# Substitutions in a nanobody against a bacterial thioesterase domain

The surface covered by this nanobody belongs to a bacterial thioesterase domain-containing protein. It consists of a stretch of β-strand, several helical segments and a few loop residues, and it mixes nonpolar side chains with charged ones. All structures and outcomes described here come from a structural model, so they are plausible predictions that no measurement has confirmed.

Target sequence: MDFEAEIEIEIPFYDVDLAGIVWHGNYVKYFEVARCVLLDKLNYNYIDMKESGFFWPVIDIRLRYVNPAKFKQKISVRAAIKEWENRLKINYLIVDTETGNRLIRGYSVQVAVDIMSGEMLFASPPILFEKLGLKAP

Starting nanobody sequence: QLQLVESGGGLVQAGGSMRLSCAASRNIIYMFVGWHRQAPGKQRELVAKILLNVATYADSVKGRFTISRDNTKNTVYLQMNSLKVEDTAVYYCAALDVLRGADYWGQGTQVTVSS

Predicted starting complex, target first:
């Protein structure tokens, strides 16, 4: 099982500013949609996480804006898990689907929080390793 | 608020085909939308779901059922082929708003497959 997913988005009118380019905050939304598809492939989506007894808040996010995306542009959003042992770090790359030109790159970091205790875990819970097909330490 | 309305259910003979439709009251572009089913005395189970161009199927229906969407009509379809008696169930349309973490359910439509 690979730890990556790719989606395609045609930039909708709601996501652009008056200049016709995507408002910079909307790229976080595109990261989140790609992340949800990735986690769904691993059978560890929002519902599964909650049922496993953990919230997974985003605690850090970074975007690097190389080129803007425009209304009706078709973009590819790739998400790949890079770290899992102590935190869930996911890298993102957004490119123009037709040209391959790089538009945005970045990452997000999530950590497990026990729903019952409210405790933020230093080590990722065994359920994450199971969903990745890895041995828990 | 999102409303989901299922249609297309009914009675069909085993080996037959049927198409279910789920019409949404508003834009569903960033939602997982799909179908769950519940047979009498059984737990509700996922049948198929789709987000953008990514579709997921239960093993029991792979190769027989196809999910598709028409974003211009805010509608998701389930094409059911080679129907079996064990496909008999109430089929529910469900949507998960992945950005808000909220789910929505339709009222269900009965599918009955006779031998």
């Amino acid at each position: 099982m690979d730890f990556e997913a790719e989606i395609e988005i045609e930039i909708p009118f709601y996501d652009v500013d008056l200049a016709g380019i995507v408002w910079h905050g909307n790229y976080v939304k595109y990261f989140e949609v790609a992340r949800c598809v990735l986690l769904d492939k691993l059978n560890y989506n929002y519902i599964d996480m909650k049922e496993s007894g953990f919230f997974w808040p985003v605690i850090d996010i970074r975007l690097r804006y190389v080129n803007p995306a425009k209304f009706k542009q078709k973009i590819s959003v790739r998400a790949a898990i890079k770290e899992w042992e102590n935190r869930l770090k996911i890298n993102y790359l957004i490119v123009d689907t037709e040209t391959g030109n790089r538009l945005i790159r970045g990452y997000s970091v999530q950590v497990a929080v026990d729903i019952m205790s409210g405790e933020m875990l230093f080590a990722s819970p065994p359920i994450l390793f199971e969903k990745l097909g890895l041995k828990a330490p | 608020q999102l409303q989901l309305v299922e249609s297309g259910g009914g009675l069909v003979q085993a080996g037959g085909s049927m198409r279910l439709s789920c019409a949404a009251s508003r834009n569903i572009i960033y939602m997982f939308v799909g179908w769950h089913r519940q047979a009498p005395g059984k737990q509700r189970e996922l049948v198929a779901k789709i987000l953008l161009n990514v579709a997921t199927y239960a093993d029991s229906v792979k190769g027989r059922f196809t999910i598709s969407r028409d974003n211009t009509k805010n509608t998701v379809y389930l094409q059911m082929n080679s129907l079996k008696v064990e496909d008999t169930a109430v089929y529910y349309c469900a949507a998960l708003d992945v950005l808000r973490g909220a789910d929505y359910w339709g009222q269900g439509t009965q599918v009955t497959v006779s031998s």

Each candidate is made from the best design so far, called the current lead, and is compared with it. The first lead is the starting nanobody, which the model cannot place reliably on the target. CDR1, CDR2 and CDR3 are the nanobody's three binding loops.

## 1. L52V

With L52V in CDR2, predicted binding is reduced. Valine is shorter than leucine and branches closer to the backbone, so it has less reach. Neither design has a dependable pose, however, and the loss cannot be traced to a contact. L52 stays.

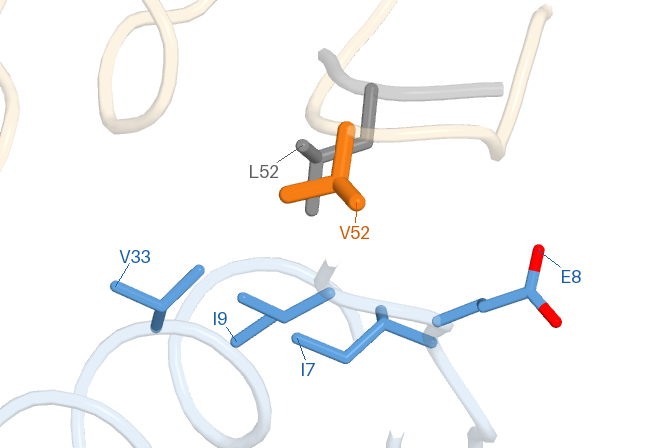
L52V is shown with target I7, E8, I9 and V33, with the old side chain in gray, the new one in orange and target residues in blue. Throughout, dashed lines are the polar contacts of just the one model drawn; the description keeps to bonds found in a majority of the models.

## 2. T56N+R100E

Combining T56N in CDR2 with R100E in CDR3 is predicted to impair binding. The first substitution exchanges a hydroxyl-bearing side chain for an amide, and the second reverses a charge. The binder's placement remains uncertain, and the two effects cannot be separated. Neither substitution is kept.

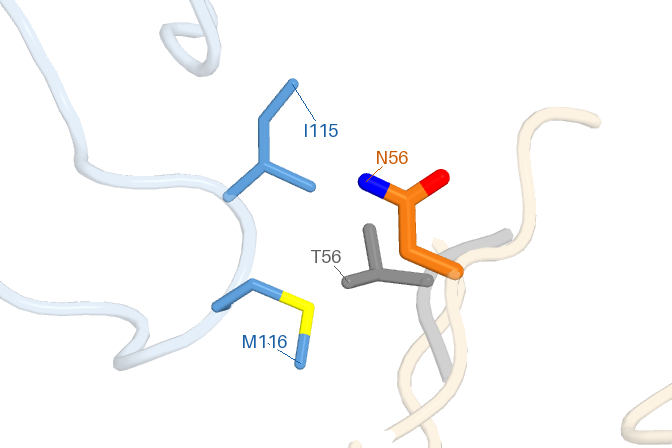
T56N is shown with target I115 and M116, the old binder laid onto the new pose.

## 3. L99F

L99F in CDR3 leaves predicted binding essentially unchanged. Phenylalanine offers a larger, flatter nonpolar surface than leucine, but without a reliable pose there is no telling what either touches. The starting design remains the current lead.

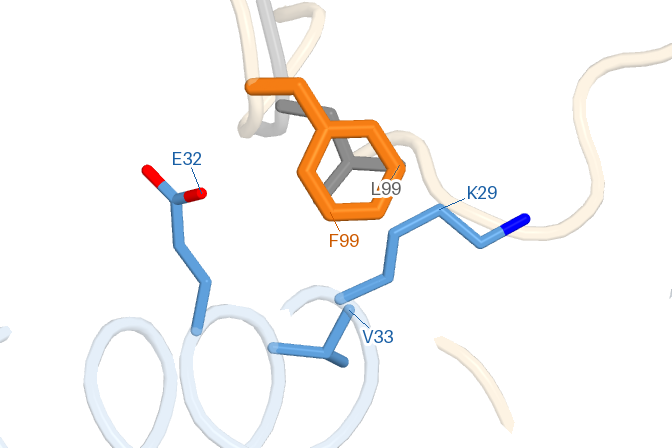
L99F is shown with target K29, E32 and V33.

## 4. G101R

G101R in CDR3 is predicted to improve binding greatly. The binder now takes up a well-defined position, with R101 lying against target Y46. Glycine has no side chain to offer, whereas arginine's long stem and flat guanidinium group can rest on an aromatic ring, which plausibly helps anchor the loop. This candidate becomes the current lead.

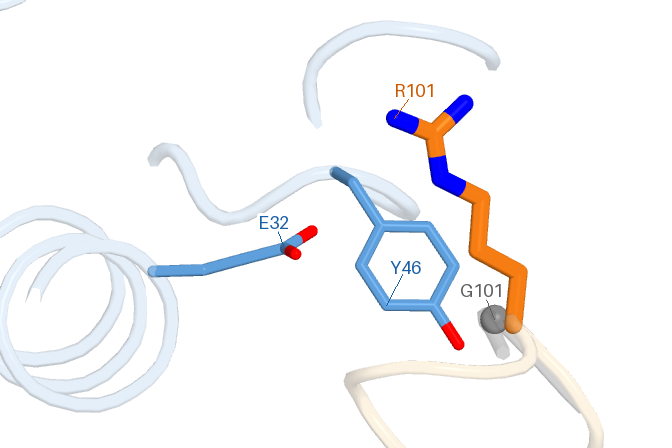
G101R is shown with target E32 and Y46.

## 5. I29Y

With I29Y in CDR1, predicted binding is greatly improved. The isoleucine rests against target Y14. The tyrosine instead lies on target P12 and forms a hydrogen bond to the backbone of target E10, while binder F32 gains a contact with target C36.

Aromatic rings often stack well on proline, and tyrosine can combine such packing with a polar bond from its hydroxyl. That combination probably suits this end of the target strand. I29Y joins G101R in the current lead.

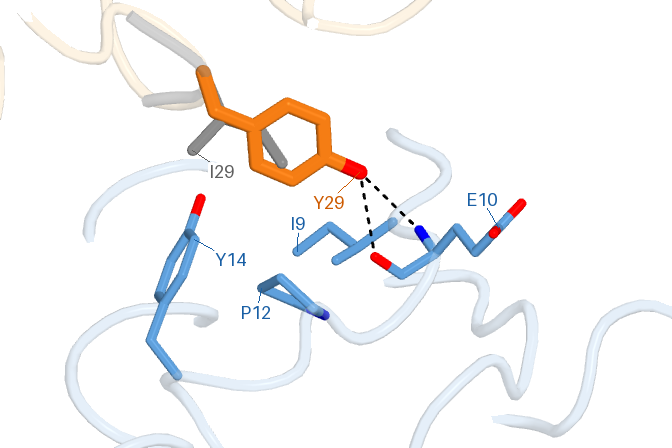
I29Y is shown with target I9, E10, P12 and Y14.

## 6. Y29M+L51V

Y29M+L51V, spanning CDR1 and CDR2, is predicted to impair binding severely. Methionine still reaches target P12 but gives up the hydrogen bond to the E10 backbone. Binder L51 sits against target V33 and V37, which the shorter valine only grazes. Either loss could contribute, and this candidate does not show how the cost is divided. Both substitutions are discarded.

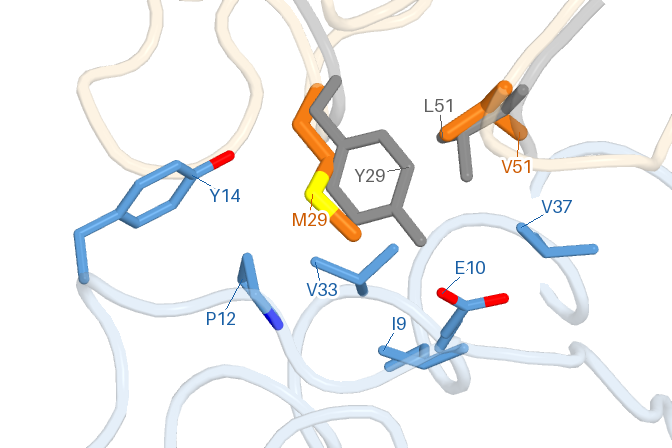
Y29M+L51V is shown with target I9, E10, P12, Y14, V33 and V37.

## 7. R101L

Predicted binding is reduced by R101L in CDR3. In the current lead, R101 both contacts target Y46 and forms a salt bridge with target E32, although it also lies near the positive charge of target R35. Leucine retains only the Y46 contact, and binder F32 loses touch with target C36. The salt bridge thus appears to be worth more than any relief from repulsion by R35. The lead keeps its arginine.

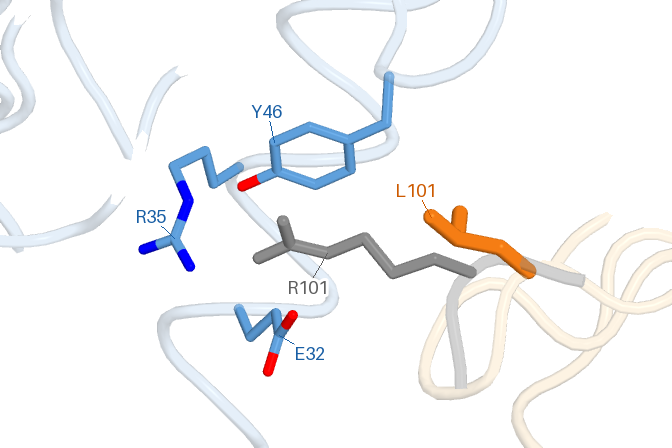
R101L is shown with target E32, R35 and Y46.

## 8. Y29L

Y29L in CDR1 is predicted to impair binding. Leucine preserves the contact with target P12, but its side chain cannot bond to the backbone of target E10. The neighboring binder Y30 also loses its contact with target I9. Nonpolar bulk alone seems an incomplete replacement for tyrosine, and Y29 is retained.

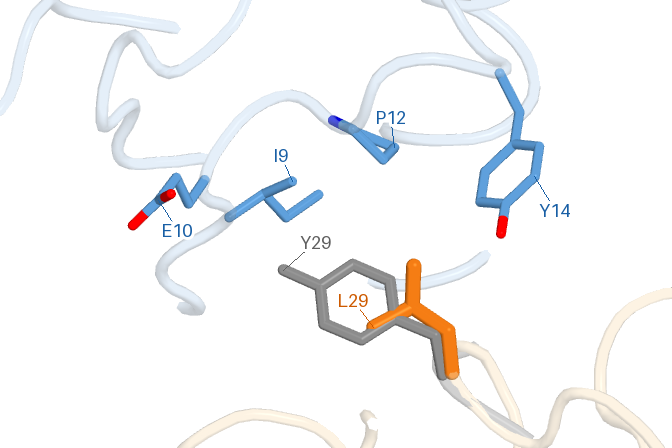
Y29L is shown with target I9, E10, P12 and Y14.

## 9. Y30W+R101I

When Y30W in CDR1 is paired with R101I in CDR3, predicted binding is sharply reduced. Binder Y30 nestles among target I9, K29, Y30 and V33 and hydrogen-bonds to target D15. Tryptophan keeps that packing and adds target P12, but bonds to target Y14 in place of D15. Isoleucine at 101 touches target Y46 and forfeits the salt bridge to E32.

The disturbance spreads through CDR1: binder N27 loses its hydrogen bond to target Y14, binder Y29 leaves target P12, and binder F32 leaves target C36. The larger indole may displace its neighbors, but its effect is not isolated from that of the lost charge. The current lead stands.

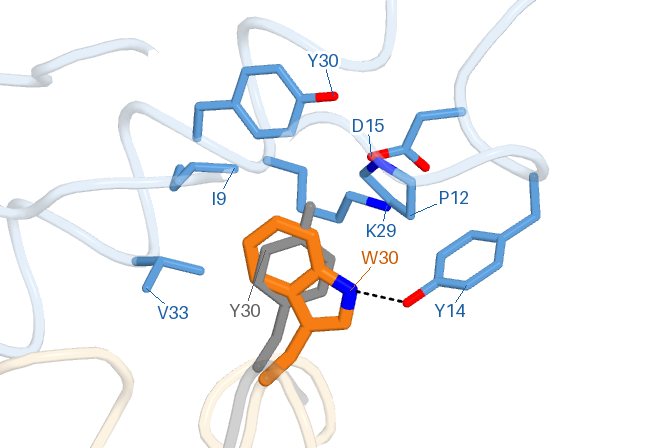
Y30W is shown with target I9, P12, Y14, D15, K29, Y30 and V33.

## 10. L52I+R101I

L52I+R101I, in CDR2 and CDR3, greatly reduces predicted binding. Binder L52 covers I7 and I9 on the target strand, whereas the differently branched isoleucine meets target I9 and V33. Position 101 loses both target E32 and Y46 and finds no lasting partner. Elsewhere, binder Y29, Y30 and F32 lose contact with target P12, I9 and V37, respectively.

R101I is common to this candidate and the previous one, which makes it a suspect, but neither tests it alone. The pair is not carried forward.

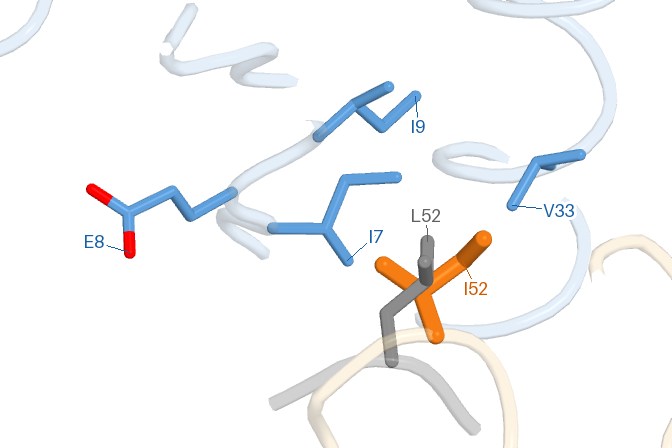
L52I is shown with target I7, E8, I9 and V33.

## 11. L99F+D103Y

The CDR3 pair L99F+D103Y is predicted to improve binding. Phenylalanine keeps leucine's contacts with target K29 and E32 and extends to V33. Binder D103 scarcely reaches target I47, while tyrosine packs against that residue and hydrogen-bonds to its backbone. Binder V98 also gains a contact with target E32 and, through its own backbone, a hydrogen bond to target Y46.

In exchange, binder Y30 loses target K29 and binder L96 loses target I47. On balance CDR3 seems better seated, though neither substitution can take the credit alone. The neutral result for L99F in candidate 3 comes from a different background with no settled pose. Both substitutions enter the current lead.

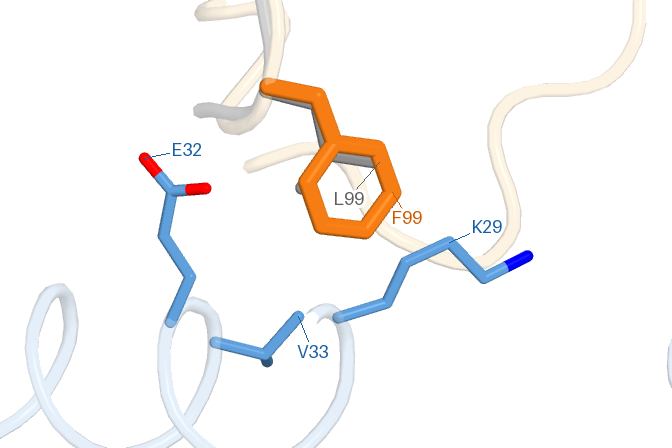
L99F is shown with target K29, E32 and V33.

## 12. Y29K

With Y29K in CDR1, predicted binding is reduced. Lysine reproduces both the hydrogen bond to the target E10 backbone and the packing against target P12, so the contacts do not explain the result. One possibility is that a flexible, charged chain pays more to hold this position than a rigid ring does. The tyrosine stays.

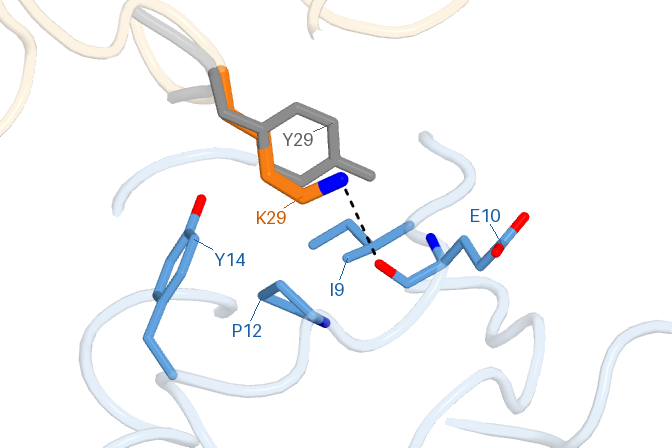
Y29K is shown with target I9, E10, P12 and Y14.

## 13. R101K

Predicted binding is about the same after R101K in CDR3. Lysine maintains the salt bridge with target E32 and the contact with target Y46. It also avoids arginine's close approach to target R35, with no evident net benefit. Set beside R101L, this suggests that the useful feature is a positive charge on a long side chain. The current lead continues with R101.

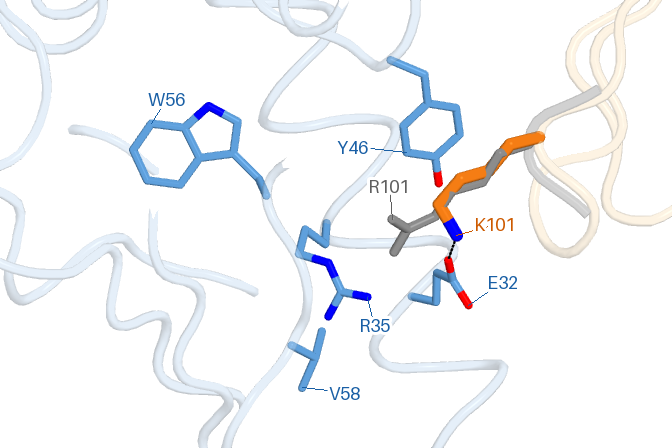
R101K is shown with target E32, R35, Y46, W56 and V58.

## 14. F99L+Y103R

F99L+Y103R in CDR3 is predicted to impair binding. Leucine no longer reaches target V33, and arginine touches target I47 without bonding to its backbone. Binder V98 loses its packing against target E32 and V33, along with its backbone hydrogen bond to target Y46. Binder Y30 and L96 regain target K29 and I47, respectively, but apparently too little is recovered.

The contact changes largely reverse those of candidate 11, again without separating the two positions. F99 and Y103 are retained.

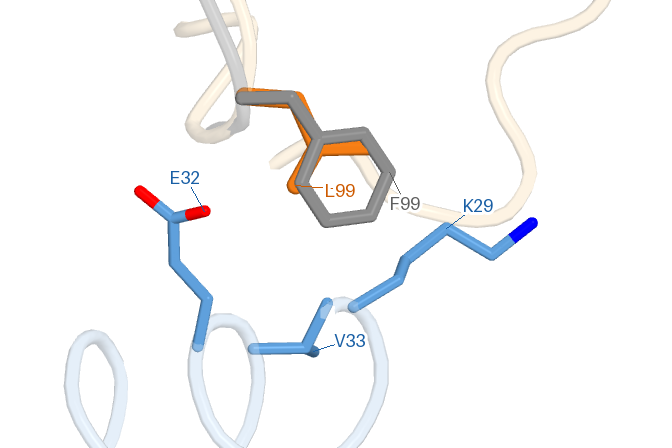
F99L is shown with target K29, E32 and V33.

## 15. F32M

F32M in CDR1 leaves predicted binding effectively unchanged. Phenylalanine spans target C36, V37 and D40, and methionine keeps only D40. Binder L51, however, picks up target C36, so a neighbor may compensate for the missing ring. With no clear gain, the current lead keeps F32.

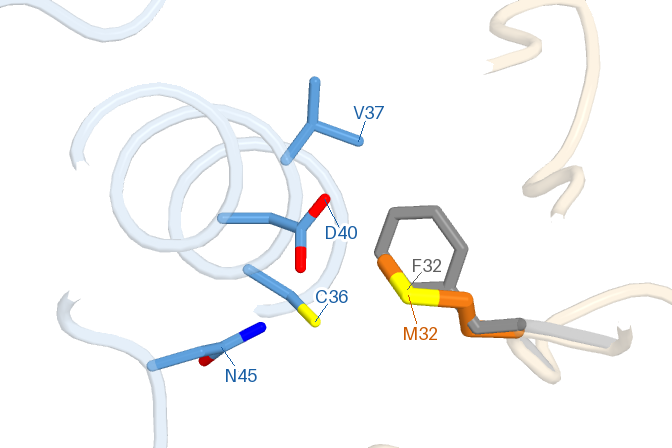
F32M is shown with target C36, V37, D40 and N45.

## 16. Y29S

Y29S in CDR1 reduces predicted binding. Serine makes no persistent contact with the target, losing both P12 and the E10 backbone, and binder Y30 parts from target Y30. Although serine has a hydroxyl, it is probably too short to put that group where tyrosine does. The substitution is not kept.

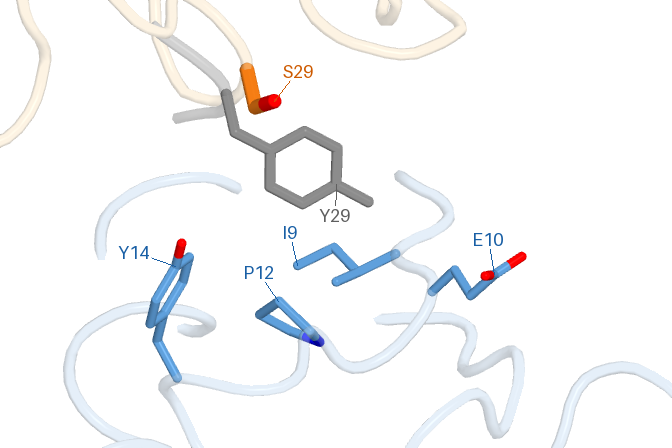
Y29S is shown with target I9, E10, P12 and Y14.

## The final design

The best design in the series is candidate 11, which carries I29Y+L99F+G101R+D103Y relative to the start. Its predicted binding is greatly improved over that of the starting nanobody, and its interface is modelled with confidence.

Final nanobody sequence: QLQLVESGGGLVQAGGSMRLSCAASRNIYYMFVGWHRQAPGKQRELVAKILLNVATYADSVKGRFTISRDNTKNTVYLQMNSLKVEDTAVYYCAALDVFRRAYYWGQGTQVTVSS

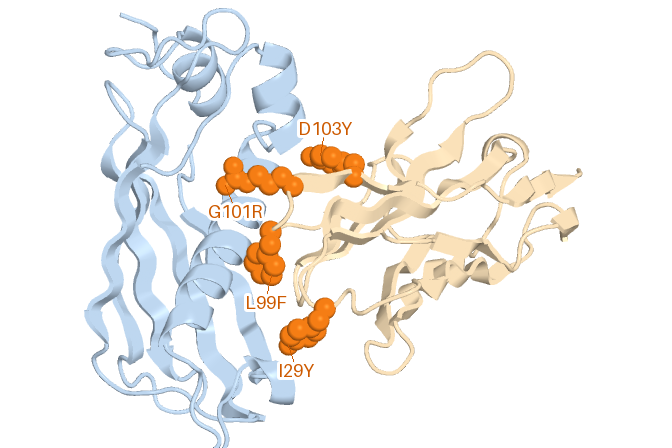
The whole final complex is shown with the target in pale blue, the binder in pale orange and the side chains that differ from the start as orange spheres.

## What this target wants from a binder

In CDR1, the predictions favor tyrosine at binder position 29, where it lies on target P12 and bonds to the E10 backbone. Isoleucine, leucine, lysine and serine all fare worse in direct comparisons. Binder Y30 similarly combines nonpolar packing with a hydrogen bond to target D15, and binder N27 bonds to target Y14. Position 32 accepts either phenylalanine or methionine.

In CDR3, the predictions favor arginine or lysine at position 101, to pair with target E32 while resting on target Y46. They also favor binder F99 and Y103 as a pair, the first against target K29, E32 and V33 and the second against target I47. In that arrangement, the backbone of binder V98 bonds to target Y46.

CDR2 supplies L51 against target V33 and V37, L52 against target I7 and I9, a hydrogen bond from N53 to the target E8 backbone, and a salt bridge from K49 to target D40. Leucine is the safer choice at 51 and 52, although the evidence comes from paired substitutions or an uncertain pose.

The predictions argue against removing the positive charge at 101, replacing the ring at 29 with a small or flexible side chain and, less certainly, enlarging position 30 to tryptophan. Overall, they favor side chains that cover nonpolar surface while also reaching a polar partner.